Redesigning an Antibody Fv Against a VAMP7-like Protein

A histidine at the end of a beta strand was the landmark of this site on vesicle-associated membrane protein 7-like, from Euteleostomi. Nonpolar residues lay to one side of it, and exposed strand backbone to the other.

Target sequence: MAILFAVVARSCTILAKHAWCGGNFLEVTEQILAKIPSENNKLTYSHGSYLFHYICHDRIIYLCITDDDFERSRAFSFLGEVKKRFQTTYGSRAQTALPYAMKSEFPSTLMAQM

Starting Fv: VH: QVQLVQSGAEVKKPGSSVKVSCKASGGFFLLDRISWVRQAPGQGLEWMGWIDLLIVKTNYAQKFQGRVIITADESSNTAYMELNSLKSEDTAVYYCAKKEVTLIYGGGKDRIPMNIIWGQGTMVTVSS VL: DIVLTQTPLSLPVSLGDQASISCRSSQSLLDSNGNNYLHWYLQKPGQSPKLLIYKASNRASGVPDRFSGSGSGTDFTLKISRVEAEDLGVYFCSQDTPYYPITFGAGTKLELK

Predicted starting complex, target first:
């Protein structure tokens, strides 16, 4: 029951990522990101033993992968905190940031939420 | 729609091996955790192990450790269970199983719906 | 391993009866988040098992509301409020507690008197 992987992306461009264990997370996430619509929303996909939670806001996607028994409200609370920190740190610069420009946000956010 | 289709029935001699296939159609195979469960005639269900394609791990029940090998071929969306050194008590129907995909809107507190997809089963008979 | 003990092993009923099946675990299946890792299946002759109830009390998709699950920790119950002919078969409880081998109860055969 854990958060396994998290990303912040603009469309299909990954701005930051973090993995808490080994696995094919990046490959899988890139395929998922390609399918996410650009409108603002919150969504959970359940697939196999894993859940994919995301918040899309202003074309920035905040996504995490969790075990299937991880409570959705906790996952969205984590993503909300990641979003808050990214907006505070980068604001509109996230719209033009280069790949992986924002990689430092997840460890401190994870500790605050866990 | 996601389906699990297994290979056909097999008759084996004691001491040999069997390899049962389980092809997943639909869905995204790299995200799957495929479990193998067997059922001897007139008996209950017995979990043998699983392979998890996302975290790239296998996990085997202690009873089968050293005799069972669970693998997968991503190019064909097929999982395999190989059981070695067969004995008459290995006569059973062998099932593969996985969780079904569910789409859920919003960030609510509702529990995630769960369902399980089972293969049709593969009868393996071990006789001399 | 976590042992699941089902009672009764055979449950003769008439159509329209209420039926009740017990599953007891050798250790708690409840986690710190309030999840019980206990599930119920029905297996009809010649068929694969079908999930009825997940995490103690939640009906799987397409399962009629005459099926209900209850309990927590070590004691769990499956109830059928009015038995129909399609409900006959063998009922299994199962647990998938993290970091433990998955195990099943021995089954309860629901059959006509």
């Amino acid at each position: 029951m854990a958060i396994l992987f998290a990303v912040v992306a603009r469309s299909c461009t990954i701005l930051a990522k973090h993995a808490w264990c080994g696995g094919n997370f990046l490959e899988v996430t890139e395929q998922i990101l390609a399918k996410i619509p650009s409108e603002n929303n919150k969504l959970t996909y359940s697939h196999g033993s894993y859940l994919f939670h995301y918040i899309c806001h202003d074309r920035i996607i905040y996504l995490c992968i969790t075990d299937d028994d991880f409570e959705r409200s906790r996952a969205f609370s984590f993503l909300g905190e990641v979003k808050k920190r990214f907006q505070t740190t980068y604001g509109s610069r996230a719209q033009t940031a280069l790949p992986y420009a924002m990689k430092s946000e997840f460890p401190s956010t994870l500790m605050a939420q866990m | 729609q996601v389906q699990l289709v297994q290979s056909g029935a097999e008759v084996k001699k004691p001491g040999s091996s069997v390899k049962v296939s389980c092809k997943a159609s639909g869905g995204f195979f790299l995200l799957d955790r495929i479990s193998w469960v067997r059922q001897a005639p007139g008996q209950g269900l017995e979990w043998m192990g699983w392979i998890d394609l996302l975290i790239v791990k296998t996990n085997y029940a202690q009873k089968f450790q050293g005799r069972v090998i669970i693998t997968a071929d991503e190019s064909s969306n097929t999982a395999y269970m190989e059981l070695n050194s067969l004995k008459s008590e290995d006569t059973a129907v062998y099932y593969c199983a996985k969780k079904e995909v569910t789409l859920i809107y919003g960030g609510g507190k509702d529990r995630i719906p769960m369902n399980i997809i089972w293969g049709q089963g593969t009868m393996v008979t071990v006789s001399s | 391993d976590i042992v699941l003990t089902q009672t009764p092993l055979s449950l003769p009923v008439s159509l329209g009866d209420q039926a009740s099946i017990s599953c007891r675990s050798s250790q708690s299946l409840l986690d710190s988040n309030g999840n019980n890792y206990l599930h119920w299946y029905l297996q009809k002759p010649g068929q694969s098992p079908k999930l009825l109830i997940y995490k103690a009390s939640n009906r799987a998709s397409g399962v009629p509301d005459r099926f209900s699950g209850s309990g927590s920790g070590t004691d769990f119950t499956l109830k059928i409020s009015r038995v129909e002919a399609e409900d006959l078969g063998v009922y299994f409880c199962s647990q998938d507690t993290p970091y433990y081998p998955i195990t099943f109860g021995a089954g309860t055969k629901l059959e006509l008197k």

All structures and binding outcomes here came from a model, and none was measured. Binder residues are marked HC (heavy chain) or LC (light chain) and numbered sequentially along each chain; unmarked residues in three-letter form belong to the target. At the start, CDR-H1 lay against Val28 and the histidine, His47, while CDR-H2 met Asn24 and Tyr50. CDR-H3 paired with the strand from Lys42 to Ser46, and the LC reached Asp69. Each trial was compared with the baseline, the best design up to that point.

Trial 1 changed HC lysine 98 to tyrosine in CDR-H3, where the lysine had only grazed His47. The variant was a poorer predicted binder. The tyrosine found no lasting contact, and CDR-H1 lost a backbone hydrogen bond to His47 and packing on Glu27 and Phe52. The ring may have disturbed the neighboring loop.

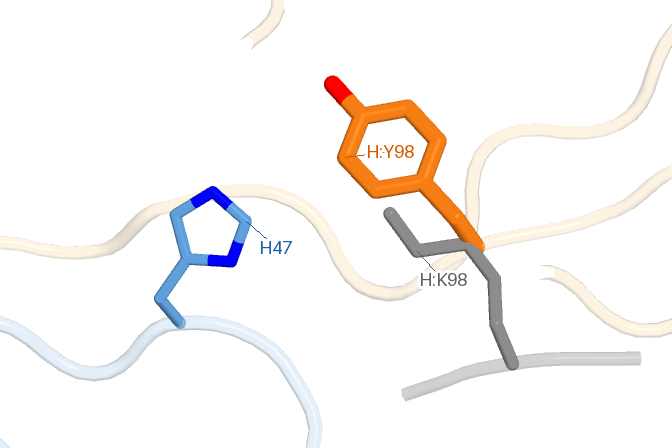
HC lysine 98 to tyrosine near His47, with the old side chain gray, the new one orange and the target blue. The close-ups each come from a single predicted structure, whose polar contacts are dashed; a bond that most other predictions lack is treated as absent in the text.

Trial 2 changed HC isoleucine 55 to phenylalanine. This CDR-H2 residue had brushed Gly22, Gly23, Phe25 and Tyr50. The predicted effect was negative. The new ring packed on Phe25 and Tyr50, but HC Leu30 left Glu27 and Val28, and HC Phe28 lost its hydrogen bond to His47. Local packing apparently came at the expense of CDR-H1.

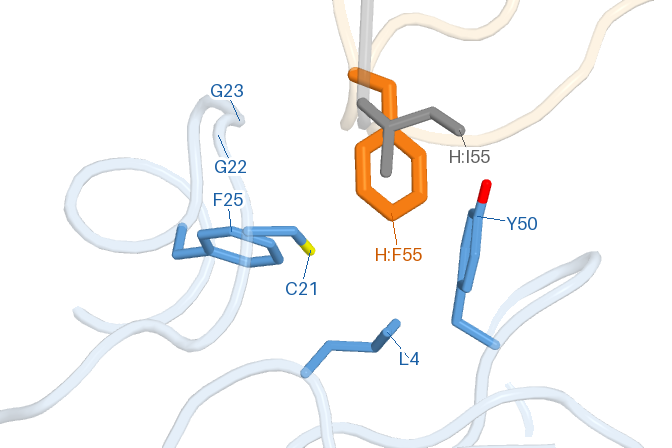
HC isoleucine 55 to phenylalanine, with Gly22, Gly23, Phe25 and Tyr50.

In trial 3, the change was HC aspartate 52 to glutamate. The aspartate had both packed on Tyr50 and hydrogen-bonded to it. The modelled interface deteriorated. Glutamate kept the bond but not the packing, suggesting that one extra methylene spoiled a close fit.

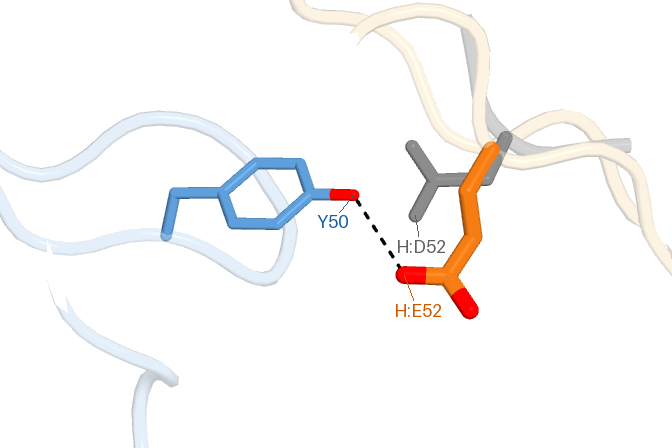
HC aspartate 52 to glutamate beside Tyr50.

Trial 4 combined HC isoleucine 55 to phenylalanine with HC lysine 98 to leucine, replacing the light contacts around Phe25 and His47. The result was a predicted loss. The model could not place this variant reliably, so contacts offered no explanation.

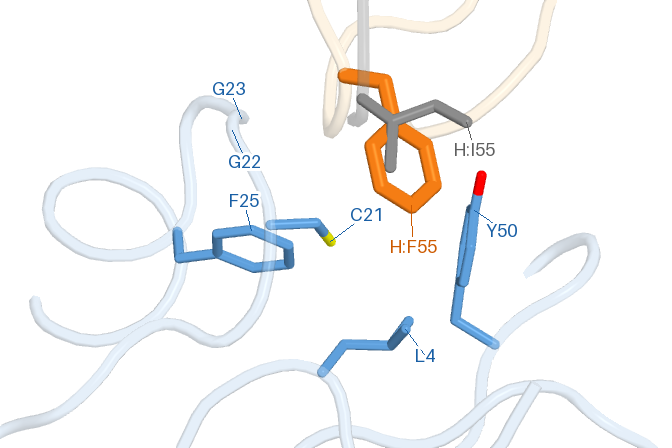
HC isoleucine 55 to phenylalanine, with target residues including Phe25 and Tyr50.

Trial 5 changed HC isoleucine 104 to valine. The isoleucine had packed on Arg72 and paired its backbone with that of Thr44. Predicted binding was essentially unchanged, and the baseline stayed. Valine kept both contacts, probably because it shares the beta-branched shape that suits a strand.

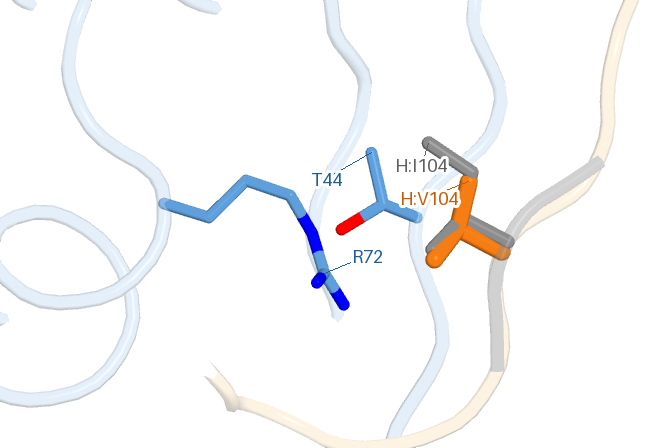
HC isoleucine 104 to valine, with Thr44 and Arg72.

Trial 6 changed HC leucine 31 to alanine in CDR-H1, where the leucine had rested on Val28, His47 and Phe52. The modelled interface improved, and this variant became the baseline. Alanine still reached His47 and Phe52. HC Phe28 lost its hydrogen bond, but HC Phe29 now packed on His47, HC Arg33 bonded to Ser49 and HC Ile104 packed on Thr44. Removing bulk may have let the loops settle more comfortably.

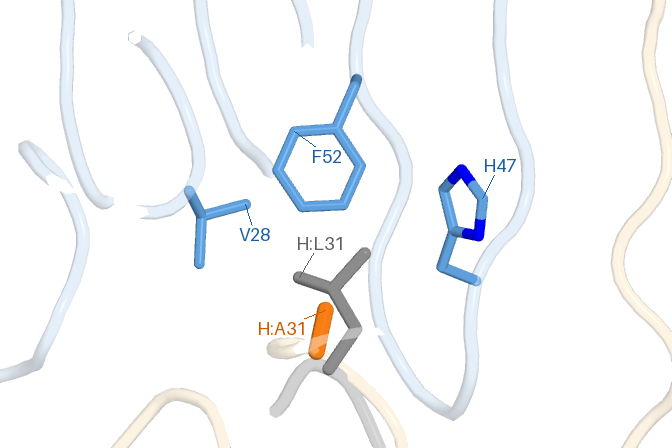
HC leucine 31 to alanine, with Val28, His47 and Phe52.

Trial 7 paired HC arginine 33 to isoleucine with HC glycine 107 to leucine. The arginine had bonded to Ser49, while the glycine lay loosely near Lys42, Arg72, Ser73 and Phe76. The variant was far less likely to bind, by the model. The Fv shifted, and neither new residue gained a firm contact. Isoleucine could not replace the arginine's hydrogen bond, a plausible cost, though either change could have been responsible.

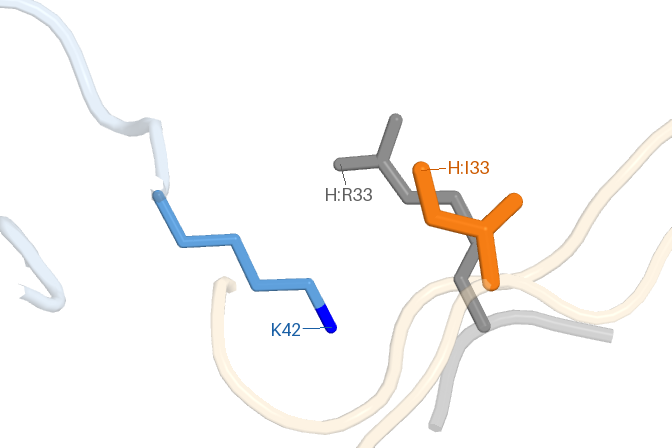
HC arginine 33 to isoleucine near Lys42, with the old binder laid onto the new pose.

Trial 8 made the changes HC phenylalanine 28 to methionine and HC glycine 107 to glutamate. In this baseline the phenylalanine had no stable contact, and the glycine only skirted Lys42 and its neighbors. The pair gave a predicted gain, and both were carried forward. Methionine packed on Val28, Gln31, Ile32 and His47, and its backbone bonded to His47. Glutamate packed on Lys42 and Phe76 and formed a salt bridge with the lysine. A flexible nonpolar chain and a complementary charge could each have helped.

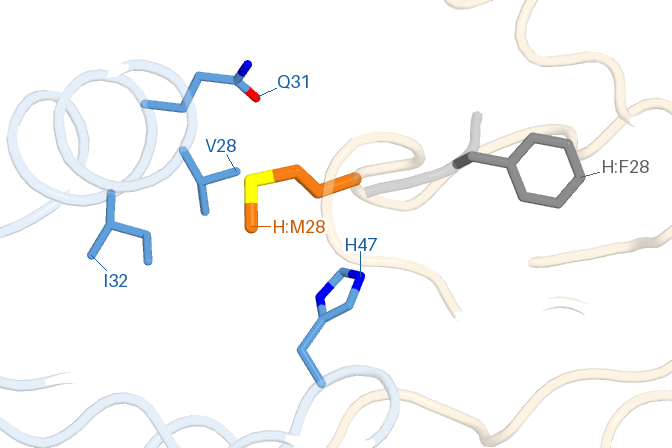
HC phenylalanine 28 to methionine, with Val28, Gln31, Ile32 and His47 and the old binder laid onto the new pose.

Trial 9 changed HC lysine 99 to tyrosine and HC glutamate 107 to leucine. The old residues had formed salt bridges with Asp68 and Lys42, respectively. This was a poorer predicted binder. Tyrosine packed on Gly48 and leucine on Lys42, but both bridges disappeared, along with the backbone bond from HC Gly106 to Lys42. Packing seemed an inadequate substitute for charge pairing.

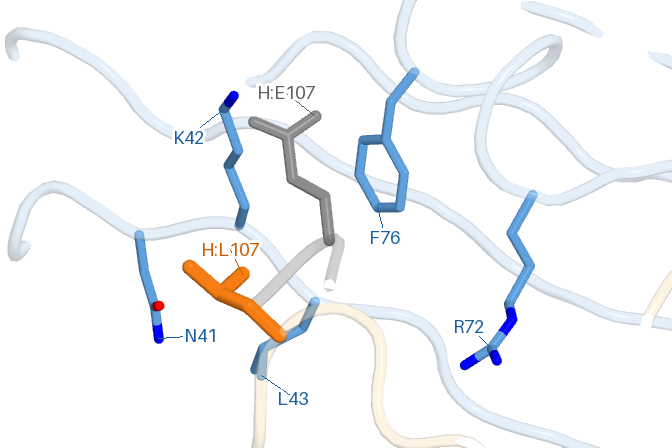
HC glutamate 107 to leucine, with target residues including Lys42, Arg72 and Phe76.

Trial 10 joined HC arginine 33 to glycine with HC glycine 106 to histidine. The arginine had contacted Ser49, and the glycine backbone had bonded to Lys42 and Arg72. The modelled interface deteriorated. Histidine packed on Leu43, but the old contacts at both positions vanished, as did two CDR-H1 hydrogen bonds to His47. The backbone shape at HC 106 may have required glycine, although losing the arginine could also explain the result.

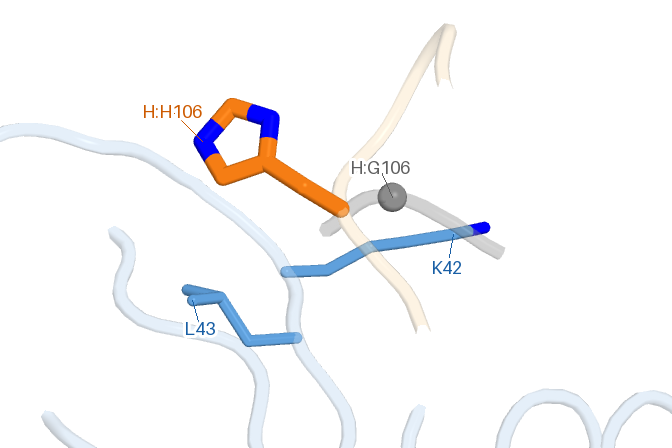
HC glycine 106 to histidine, with Lys42 and Leu43.

Trial 11 changed HC methionine 28 to valine and HC leucine 103 to glycine. The methionine had spanned Val28, Gln31, Ile32 and His47, and the leucine had packed on Tyr45. The predicted effect was neutral, leaving the baseline in place. Valine reached only His47, while HC Gly103 and HC Val101 made new backbone hydrogen bonds to Ser46. These perhaps offset the lost packing.

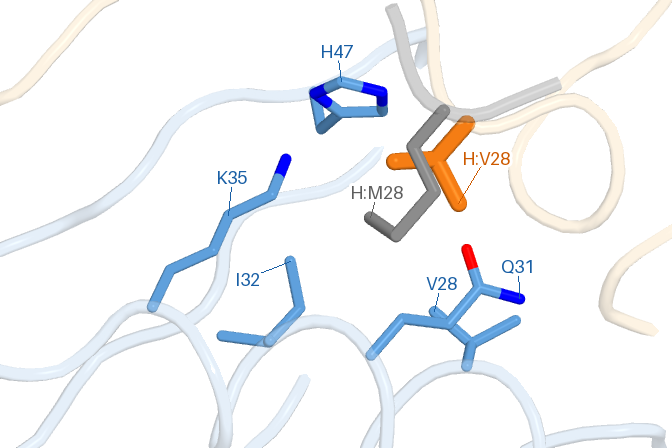
HC methionine 28 to valine, with Val28, Gln31, Ile32, Lys35 and His47.

Trial 12 tested HC leucine 53 to isoleucine with HC lysine 99 to histidine. The leucine backbone had bonded to Asn24, and the lysine had paired with Asp68. A large predicted loss followed. The Fv adopted a different pose in which neither residue held the target. Histidine, being shorter and mostly neutral, was probably a poor partner for Asp68, but branching at HC 53 may also have strained CDR-H2.

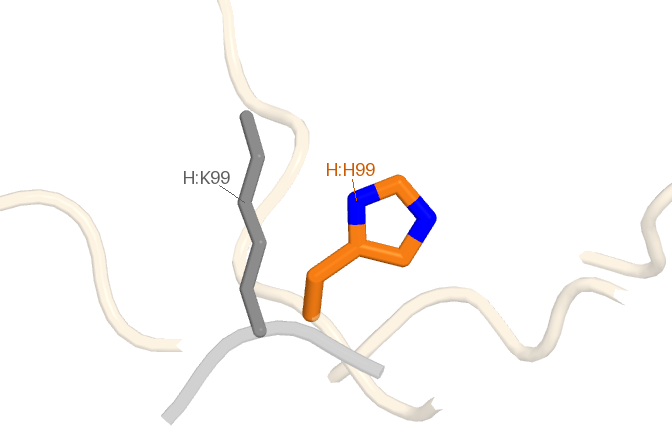
HC lysine 99 to histidine, with the old binder laid onto the new pose and no target residue close enough to draw.

Trial 13 changed HC valine 101 to serine and HC tyrosine 105 to arginine. These had packed on His47 and Leu43, respectively. The variant was a better predicted binder and became the baseline. Serine hydrogen-bonded to His47, whereas arginine only brushed Lys42, Leu43 and Arg72. A hydroxyl partner for the histidine was the more visible explanation, but neither change was tried alone.

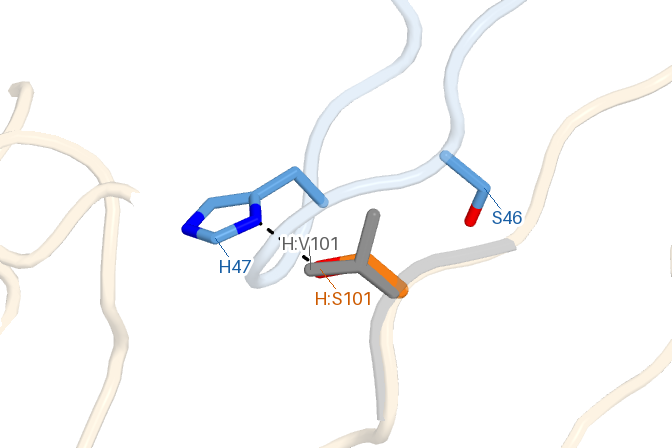
HC valine 101 to serine, with Ser46 and His47.

Trial 14 combined HC aspartate 32 to histidine with HC threonine 102 to asparagine. The aspartate had bonded to His47, and the threonine backbone to that of Ser46. The predicted effect was strongly negative. Asparagine preserved the backbone bond, but histidine hardly reached His47, and HC Arg33 lost its bond to Ser49. This pointed toward the missing aspartate, without excluding a cost from asparagine's weaker preference for strands.

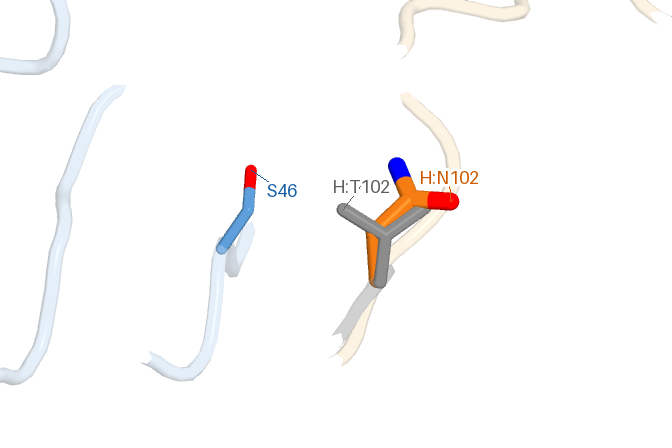
HC threonine 102 to asparagine beside Ser46.

Trial 15 changed HC aspartate 52 to proline at the residue that packed on and bonded to Tyr50. The modelled interface deteriorated sharply. Proline made no lasting contact, HC Leu53 lost its bond to Asn24, and HC Glu74 came near the like-charged Glu27. Besides removing the carboxylate, proline probably distorted CDR-H2.

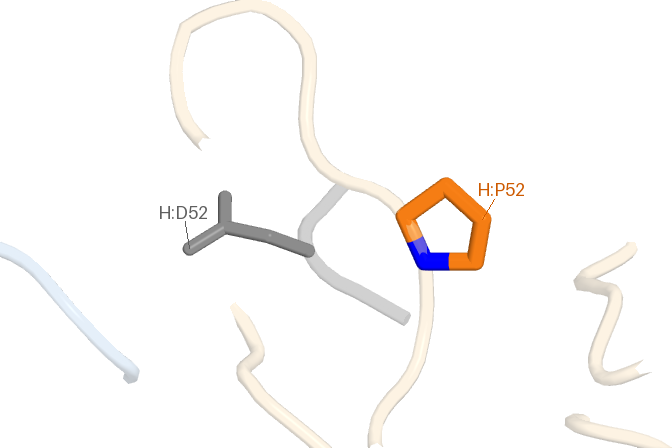
HC aspartate 52 to proline, with the old binder laid onto the new pose and no target residue close enough to draw.

Trial 16 changed HC leucine 54 to isoleucine and HC isoleucine 104 to leucine. The first had bonded to Asn24 and packed on Phe25, Val28 and Tyr50; the second had bonded to Thr44 and packed on Arg72. By the model, the variant was much less likely to bind. Both backbone bonds survived, but HC Ile54 missed Val28, HC Met28 lost much of its hold, and HC Glu74 approached Glu27. Side-chain branching evidently mattered at one position or both.

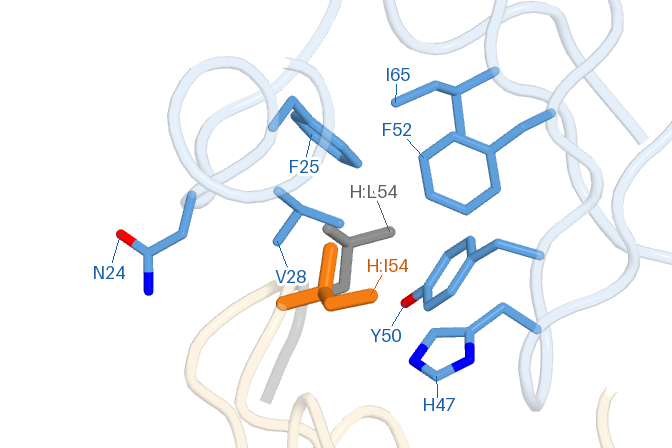
HC leucine 54 to isoleucine, with target residues including Asn24, Phe25, Val28 and Tyr50.

The best design was that of trial 13, a far better predicted binder than the start, with a confidently modelled interface. It carried five substitutions: HC Met28, HC Ala31, HC Ser101, HC Arg105 and HC Glu107.

Final Fv: VH: QVQLVQSGAEVKKPGSSVKVSCKASGGMFLADRISWVRQAPGQGLEWMGWIDLLIVKTNYAQKFQGRVIITADESSNTAYMELNSLKSEDTAVYYCAKKESTLIRGEGKDRIPMNIIWGQGTMVTVSS VL: DIVLTQTPLSLPVSLGDQASISCRSSQSLLDSNGNNYLHWYLQKPGQSPKLLIYKASNRASGVPDRFSGSGSGTDFTLKISRVEAEDLGVYFCSQDTPYYPITFGAGTKLELK

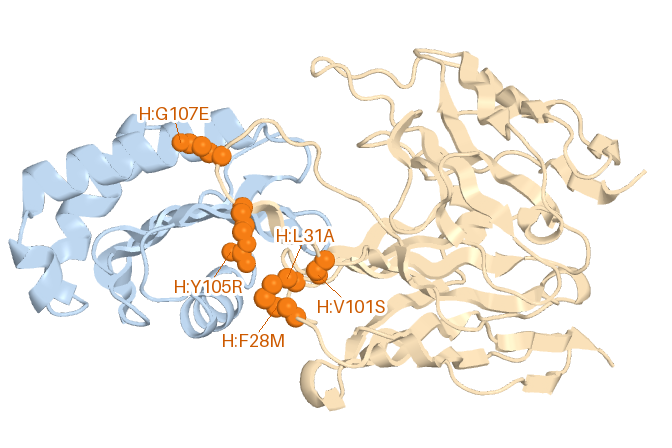
The final complex, with the target pale blue, the binder pale orange and side chains that differ from the start as orange spheres.

Overall, the predictions favored polar partners around His47 and Ser49, supplied by HC Asp32, HC Ser101 and HC Arg33. The nonpolar patch around Val28 suited a flexible methionine at HC 28, a small alanine at HC 31 and leucine at HC 54, while Tyr50 preferred the short aspartate at HC 52. Along the target strand, the favored designs kept backbone pairing through HC 102, 104 and 106, with a beta-branched residue at 104 and glycine at 106. Opposite charges met Asp68 and Lys42 through HC Lys99 and HC Glu107. Several of these preferences rested on paired changes and were therefore tentative. The predictions argued against aromatic rings at HC 55 and HC 98, proline at HC 52, and trading hydrogen bonds or salt bridges for nonpolar bulk.